# Substitutions in a minibinder against an Amycolatopsis ASCH domain-containing protein

The starting design is a helical minibinder of 69 residues that rests mainly on its third helix. Its target is an ASCH domain-containing protein from Amycolatopsis.

Target sequence: MTDQKEFRRACYEAARRTRGKVTRFVPSEVARNFETGEIAFDHRTVAVLWTQDGDEGGSREILGIADAFITFGTITFVDEPGLLAVLGELLPGHRLYSRAELEAPIDLTAPRWRNHYDAQYWKPDCLGKVLFSCWD

Starting design: MTVEEAAAIIDDLIKRLQRPADSAEAERVVRLMEFYLERATGDEGHMNAVSRRLRRARRVLARLREREQ

Predicted complex (target, then binder):
Amino acid sequence: MTDQKEFRRACYEAARRTRGKVTRFVPSEVARNFETGEIAFDHRTVAVLWTQDGDEGGSREILGIADAFITFGTITFVDEPGLLAVLGELLPGHRLYSRAELEAPIDLTAPRWRNHYDAQYWKPDCLGKVLFSCWD
Amino acid sequence: MTVEEAAAIIDDLIKRLQRPADSAEAERVVRLMEFYLERATGDEGHMNAVSRRLRRARRVLARLREREQ
């Protein structure tokens, strides 16, 4: 439903409402399931994470917030509840994940993950790295 | 064919989507991915993982088509 243009417009408006500035966008790829919208604030820049492939059994359209410095296999989730709440208003129907939810450890033996091929292969340490994945 | 065999072929196809020349090239890649996945059987988790890759590839194709309009 939501497309890349709608996501990007929401990032601009959310930045305006929270007194940040959008600095760049990084599109999703086949191996990187999420879009990023970087928003700079006074002394830190964050990345709004957006994917339509976040969950096999629930809502696929999800949002989260991370530190803007994302390298291969390294995502540091952060708390920006004001920004996340505004994004939820602008992109209704999206599941909003807090830092605490994204950092929750994964039990790879649990039924949800037991047959998840990528999770078993790459063995991510938290939920956020499954939902916002950059497997190679 | 097994899902392992199809996945190996599909992984090579995905590399062509990193910098596709145009939507016609991306469409050819997507159609090949569909062809191999349609004929693959095997572990359900692995089949689901390959299906996710196809869904993402279709989005890449859709974006390229939109930009070319």

Along helix 3, binder His46 and Ala49 pack on target Tyr117, and a run of arginines reaches the target's Asp118, Asp53 and the loop around Val30. Binder Ile14, in helix 1, also meets target Val30.

All structures here are predicted, and every outcome is computed from them rather than measured. Each mutant is made from and compared with the current lead, the best design up to that point. Substitutions always refer to the binder.

## Mutant 1

What happens with Arg53 to Glu, Arg55 to Asn, Ala57 to Val and Glu66 to Lys, all in helix 3? On the target, Arg53 contacts Val30 and Asp118, Arg55 pairs with Asp53, Ala57 grazes Val30, and Glu66 pairs with Lys5 near Asp3.

Result: The mutant comes out far behind in the prediction, with no reliable pose. Removing two arginines from an acidic surface is a plausible cause, though no substitution is isolated.

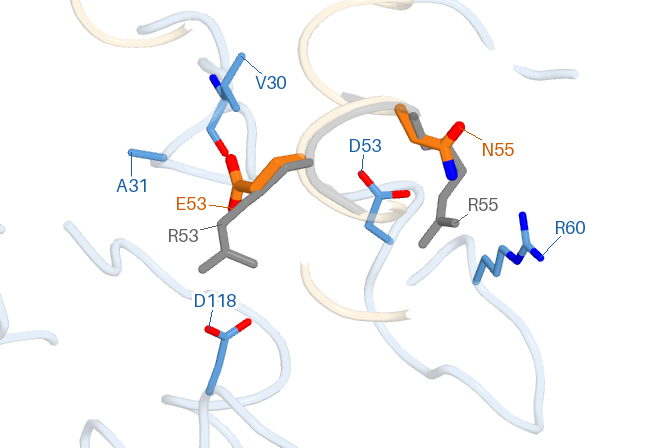
Arg55 to Asn and Arg53 to Glu are overlaid on the earlier pose near target Asp53 and Asp118, with old side chains gray, new ones orange and target residues blue. Each close-up shows one of several predicted models, with close polar atoms joined by dashes; the text counts only contacts that most of the models share.

## Mutant 2

What does Glu66 to Ala do? This glutamate forms a salt bridge with target Lys5 but sits near the like-charged Asp3.

Result: The prediction puts the two about level, and the lead stays. Alanine makes no lasting contact, while binder Arg59 and Arg63 reach target Gln52 and Gln4. The lost attraction and repulsion may cancel.

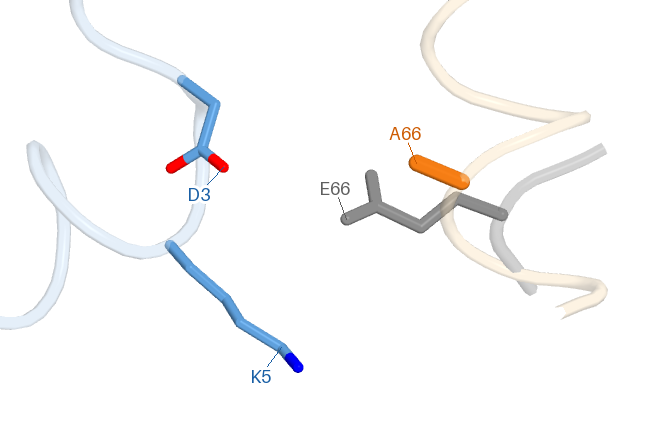
Glu66 to Ala is shown with target Asp3 and Lys5.

## Mutant 3

How does Ala49 to Gly fare? The alanine packs against target Tyr117.

Result: It comes out behind in the prediction, and its placement is uncertain. Glycine removes the methyl group that meets the ring and may also loosen helix 3.

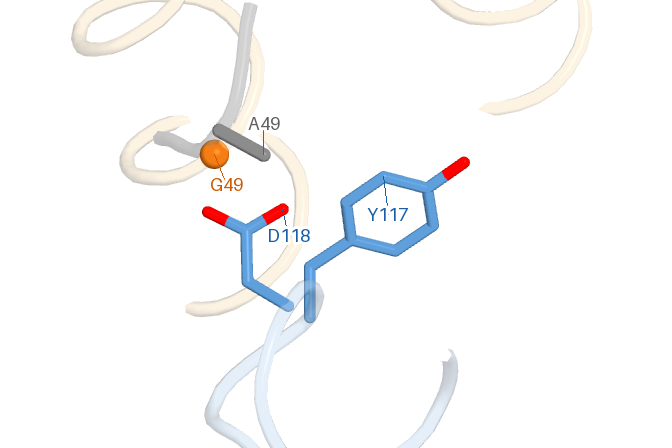
Ala49 to Gly is shown with target Tyr117 and Asp118.

## Mutant 4

What follows from Val30 to Ile, His46 to Phe, Arg56 to Asp and Arg63 to Phe? Binder Val30, in helix 2, has no stable target contact. His46 touches target Tyr117, Arg56 engages target Val30, Asn33 and Asp53, and Arg63 hydrogen bonds to target Ser28.

Result: In the prediction this combination comes out far behind, without a dependable pose. An aspartate facing target Asp53 may be repelled, but any of the four could contribute.

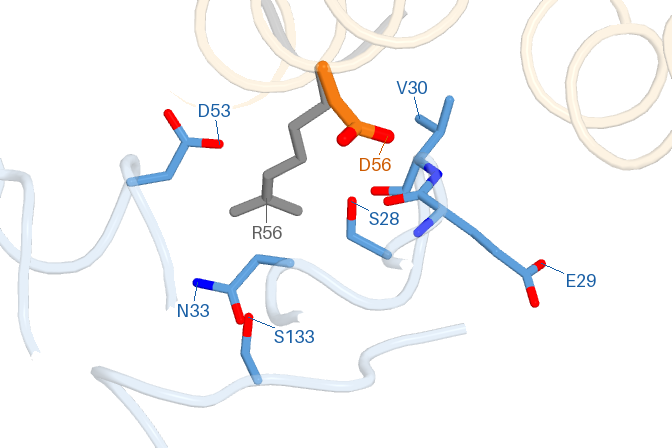
Arg56 to Asp is overlaid on the earlier pose near target Val30, Asn33 and Asp53.

## Mutant 5

What is the effect of Gly45 to Leu? This helix 3 glycine lightly brushes target Asn115 and Tyr117.

Result: Leucine comes out far behind in the prediction, and no pose can be trusted. The helix probably passes too close to the target here for a bulky side chain.

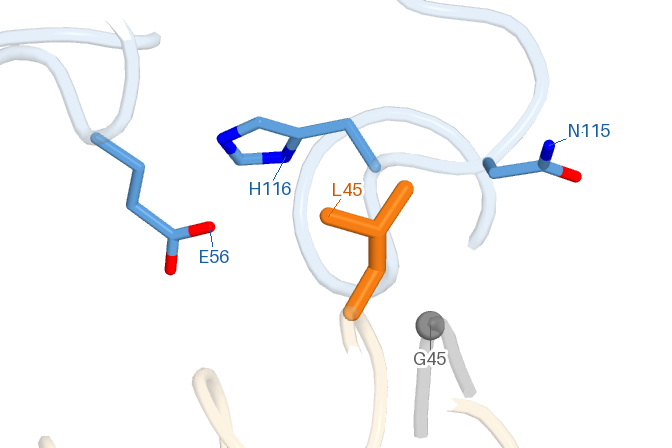
Gly45 to Leu is shown with target Glu56, Asn115 and His116.

## Mutant 6

What does Leu17 to Gly do? The leucine, in the loop after helix 1, only grazes target Val30.

Result: The mutant comes out ahead in the prediction and becomes the current lead. The pose shifts, with Gly17 skimming target Ala31 and Asp136. Binder Ile14 leaves target Val30, but Pro20 now packs there, Lys15 meets target Tyr121, and Arg56 bonds to the backbone of target Glu29. A smaller, more flexible residue may let the binder settle differently.

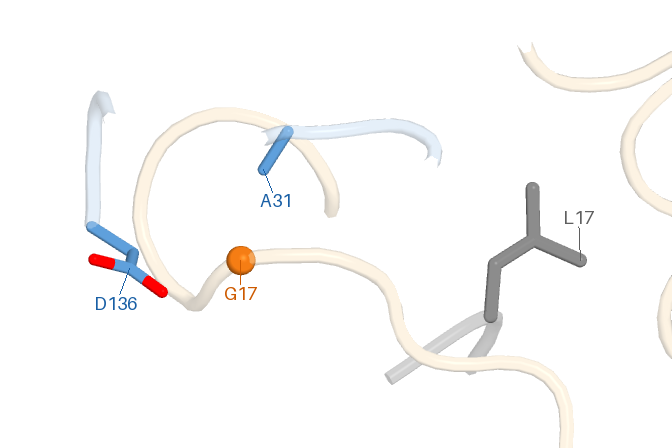
Leu17 to Gly is shown near target Ala31 and Asp136, with the old binder overlaid on the new pose.

## Mutant 7

How does Arg52 to Ser compare? The arginine forms a salt bridge from helix 3 to target Asp118.

Result: It comes out about even in the prediction and is not kept. Serine only brushes target Asp53. The bridge seems dispensable, perhaps because binder Arg53 can also pair with Asp118.

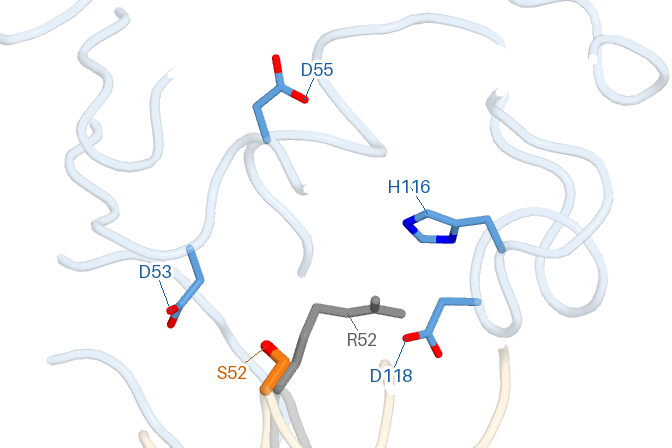
Arg52 to Ser is shown with target Asp53 and Asp118.

## Mutant 8

What happens with Arg63 to Leu? In the current lead, this arginine packs on target Pro27, bonds to the Ser28 backbone and pairs with Glu29.

Result: The prediction has it coming out behind. Leucine just reaches target Gln4, and binder Val60 gains contact with target Val30. That apparently cannot replace polar interactions that leucine's side chain is unable to make.

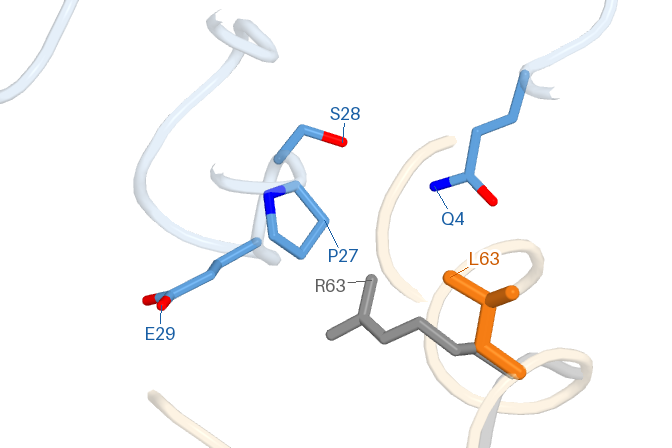
Arg63 to Leu is shown with target Pro27, Ser28 and Glu29.

## Mutant 9

What comes of Gly17 to Met, Arg19 to Pro, Pro20 to Ala and Arg59 to Gln? The three loop residues touch target Ala31 and Asp136 (lightly), Glu29 and Val30, respectively. Arg59 pairs with target Asp53.

Result: This set comes out far behind in the prediction. None of the new residues holds a contact. Binder Ile14 returns to target Val30, while Lys15 loses target Tyr121 and Arg56 and Val60 lose contacts with target Glu29. The altered loop may undo the earlier shift, though the lost salt bridge could also matter.

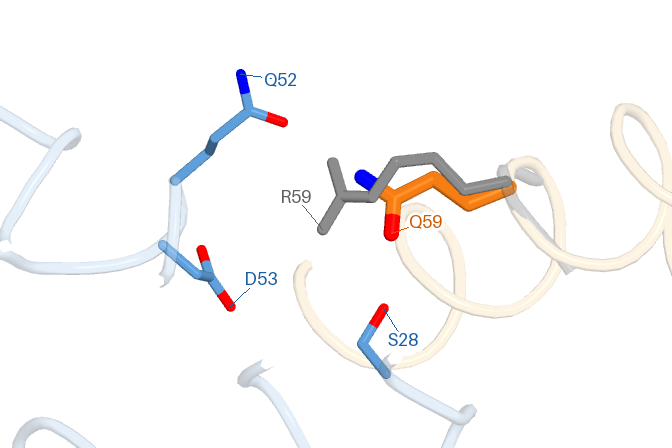
Arg59 to Gln is shown with target Ser28, Gln52 and Asp53.

## Mutant 10

What does His46 to Phe do alone? The histidine lies against target Tyr117.

Result: Phenylalanine comes out far ahead in the prediction, giving a new lead. It packs on the same tyrosine, where a larger, less polar ring probably fits better. Its presence in Mutant 4 shows how a group can conceal a useful substitution.

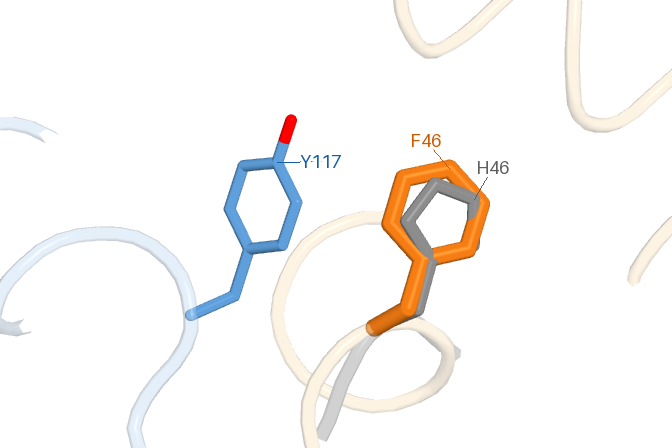
His46 to Phe is shown with target Tyr117.

## Mutant 11

How does Ala7 to Gly fare? This helix 1 alanine has no persistent target contact.

Result: The mutant comes out far behind in the prediction. Gly7 makes no contact either, but binder Asp11 and Ile14 lose target Tyr117, and Lys15 loses target Tyr121, although Arg53 gains a bridge to target Asp136. Glycine may destabilize or reposition helix 1.

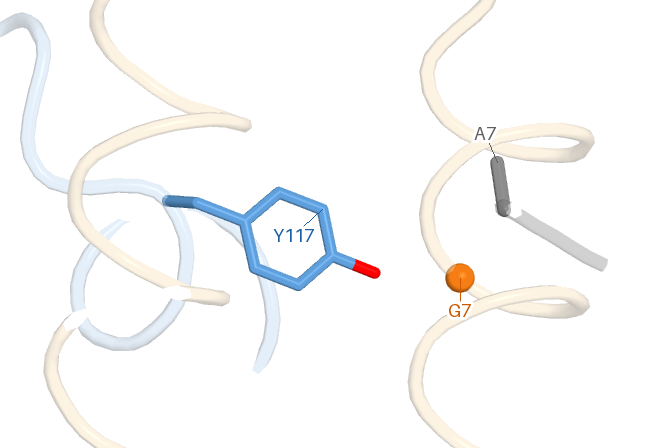
Ala7 to Gly is shown near target Tyr117, with the old binder overlaid on the new pose.

## Mutant 12

What follows from Lys15 to Val? The lysine packs from helix 1 onto target Tyr121.

Result: Valine comes out behind in the prediction, although it still touches Tyr121. The contacts alone do not explain this. Lysine's long, charged chain may suit the ring better, and valine is a poorer helix former.

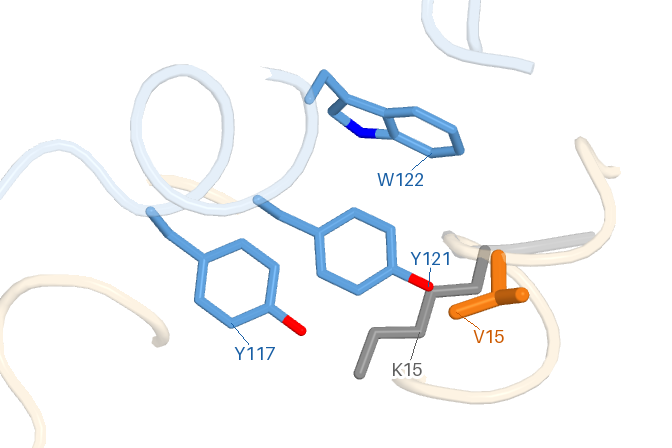
Lys15 to Val is shown with target Tyr117, Tyr121 and Trp122.

## Mutant 13

What about Arg52 to Asn? The arginine now bridges to target Glu56 and Asp118.

Result: Mutant and lead come out roughly level in the prediction, so arginine stays. Asparagine holds no contact. As with serine, the bridges from this position appear to add little.

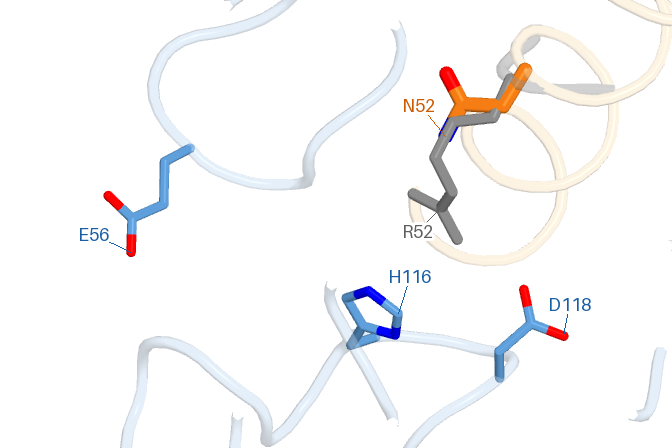
Arg52 to Asn is shown with target Glu56, His116 and Asp118.

## Mutant 14

What happens with Gln18 to Tyr, Val30 to Ile, Ala57 to Leu and Glu66 to Ala? Of these binder residues, only Ala57 keeps even a light contact, with target Val30.

Result: Together they come out ahead in the prediction, and all four are carried forward. Leu57 packs on target Val30, loop residue Tyr18 brushes target Val30 and Ala31, and Ile30 and Ala66 stay off the interface. Binder Arg19 gains a bridge to target Glu29, while Pro20 leaves target Val30. Better nonpolar cover of that valine may help, but the credit belongs to the group.

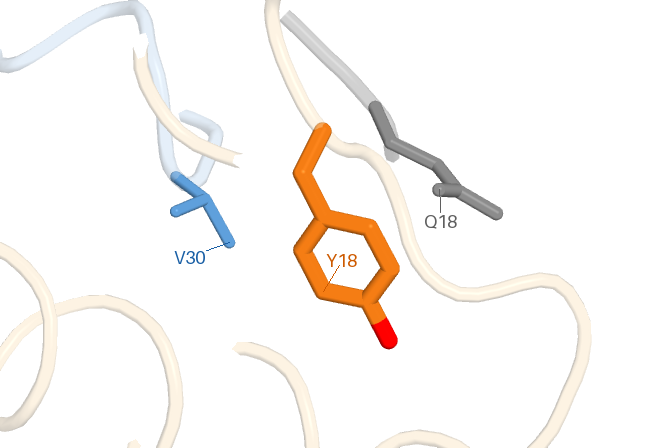
Gln18 to Tyr is shown with target Val30.

## Mutant 15

How do Ala49 to Leu, Arg52 to Ile, Arg56 to Met and Arg63 to Gln fare? On the target, Ala49 meets Tyr117, Arg52 pairs with Asp118, Arg56 grips Glu29, Val30 and Asn33, and Arg63 contacts Pro27 through Glu29.

Result: The prediction has them coming out far behind, with no settled pose. Lost hydrogen bonds to the target loop and crowding at Tyr117 are both possible causes.

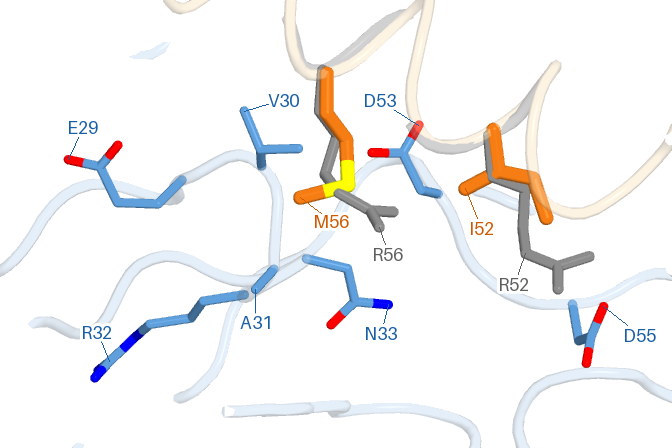
Arg56 to Met and Arg52 to Ile are overlaid on the earlier pose near target Glu29, Val30, Asn33 and Asp53.

## Mutant 16

What does Arg56 to Tyr do? The arginine bonds to the backbone of target Glu29 and Val30 and packs on both, as well as on Asn33.

Result: Tyrosine comes out on a par in the prediction and is not adopted. It packs on target Ser28, Val30 and Asn33, and hydrogen bonds to Asp53 and the Asn33 backbone. Binder Arg52 switches from target Asp118 to Asp53, which Arg59 releases. A large side chain that both packs and donates hydrogen bonds seems sufficient here.

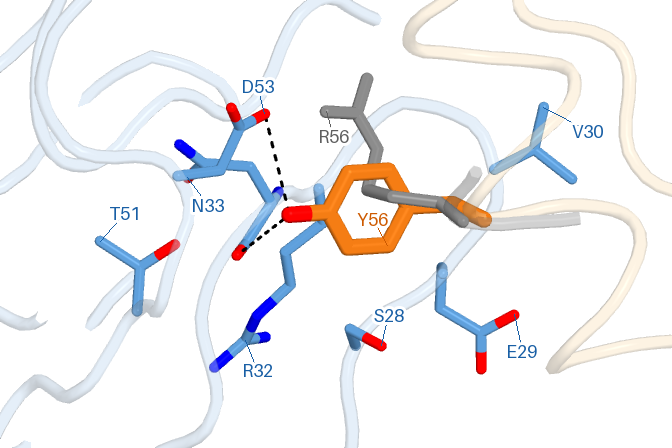
Arg56 to Tyr is shown with target Ser28, Val30, Asn33 and Asp53.

## Mutant 17

What is the effect of Glu44 to Ile? This glutamate, early in helix 3, just brushes target Asn115.

Result: Neither comes out ahead in the prediction, and the lead is unchanged. Isoleucine has no regular contact, suggesting a peripheral position.

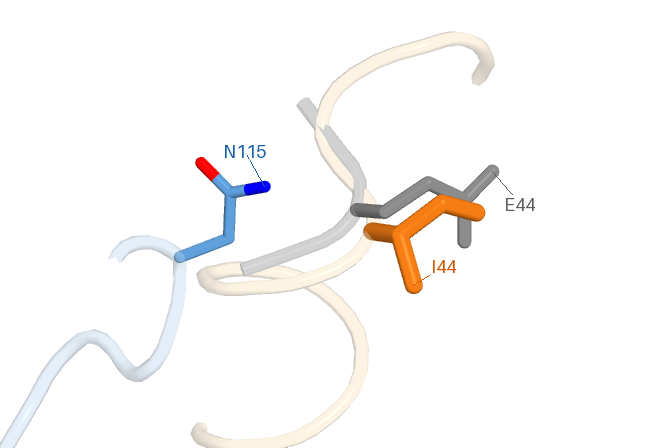
Glu44 to Ile is shown with target Asn115.

## Mutant 18

What follows from Arg19 to Gln, Ala49 to Gln, Leu57 to Ala and Val60 to Thr? Arg19 pairs with target Glu29, and the others pack on target Tyr117, Val30 and Glu29, respectively.

Result: This mutant comes out far behind in the prediction. Gln19 packs and hydrogen bonds along the target's Glu29 to Ala31 stretch, and Gln49 meets target Tyr117 and Asp118, but Ala57 and Thr60 only skim the surface. Binder Pro20 regains target Val30, and Arg52 trades target Asp118 for the Asp53 backbone. The new contacts may not repay the lost salt bridges and nonpolar packing.

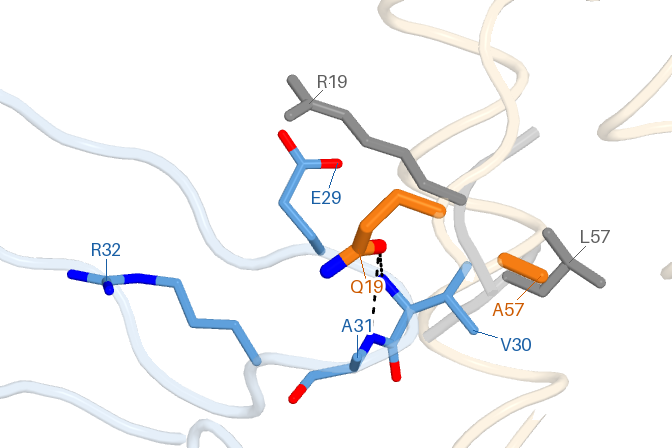
Arg19 to Gln and Leu57 to Ala are shown with target Glu29, Val30 and Ala31.

## Mutant 19

What happens with Arg53 to Gly, Arg56 to Met, Leu57 to Phe and Arg59 to Tyr? The first three touch target Val30. Arg53 also pairs with target Asp118, Arg56 engages target Glu29 and Asn33, and Arg59 pairs with target Asp53.

Result: The combination comes out far behind in the prediction and has no convincing pose. Losing three arginines and placing glycine within the helix could both contribute.

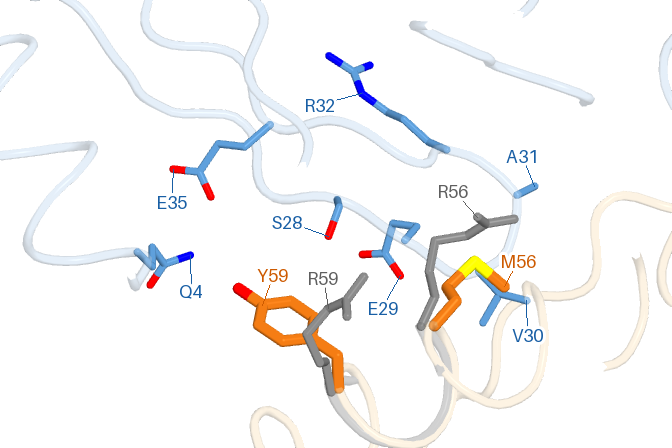
Arg56 to Met and Arg59 to Tyr are overlaid on the earlier pose near target Ser28, Glu29 and Val30.

## The best design

Mutant 14 is the best overall, coming out far ahead of the start with a confidently predicted interface. It carries Leu17 to Gly, Gln18 to Tyr, Val30 to Ile, His46 to Phe, Ala57 to Leu and Glu66 to Ala.

Final design: MTVEEAAAIIDDLIKRGYRPADSAEAERVIRLMEFYLERATGDEGFMNAVSRRLRRLRRVLARLRAREQ

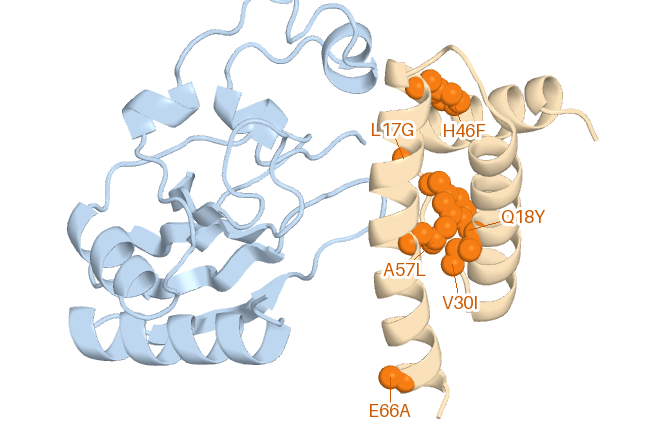
The whole final complex is shown with the target pale blue, the binder pale orange and side chains that differ from the start as orange spheres.

## What this target wants from a binder

Around target Tyr117, the predictions favor close packing: phenylalanine at binder position 46, alanine at 49 and glycine rather than leucine at 45. Helix 1 adds Asp11 and Ile14 against that tyrosine, and lysine is preferred over valine at 15, against target Tyr121.

Along the target's Pro27 to Asn33 loop, they favor a mix of packing and hydrogen bonding, with arginine at binder position 63 and arginine or tyrosine at 56. Glycine is preferred over leucine at 17. Binder Leu57, Val60 and Arg19 also contact this loop, though none is tested alone.

Binder arginines 53, 55 and 59 complement target Asp118 and Asp53, but their value is inferred only from grouped substitutions. Binder positions 44, 52 and 66 tolerate the single substitutions tried.

The predictions argue against glycine at binder positions 7 and 49, bulk at 45, a nonpolar replacement for Arg63, and removing several helix 3 arginines at once.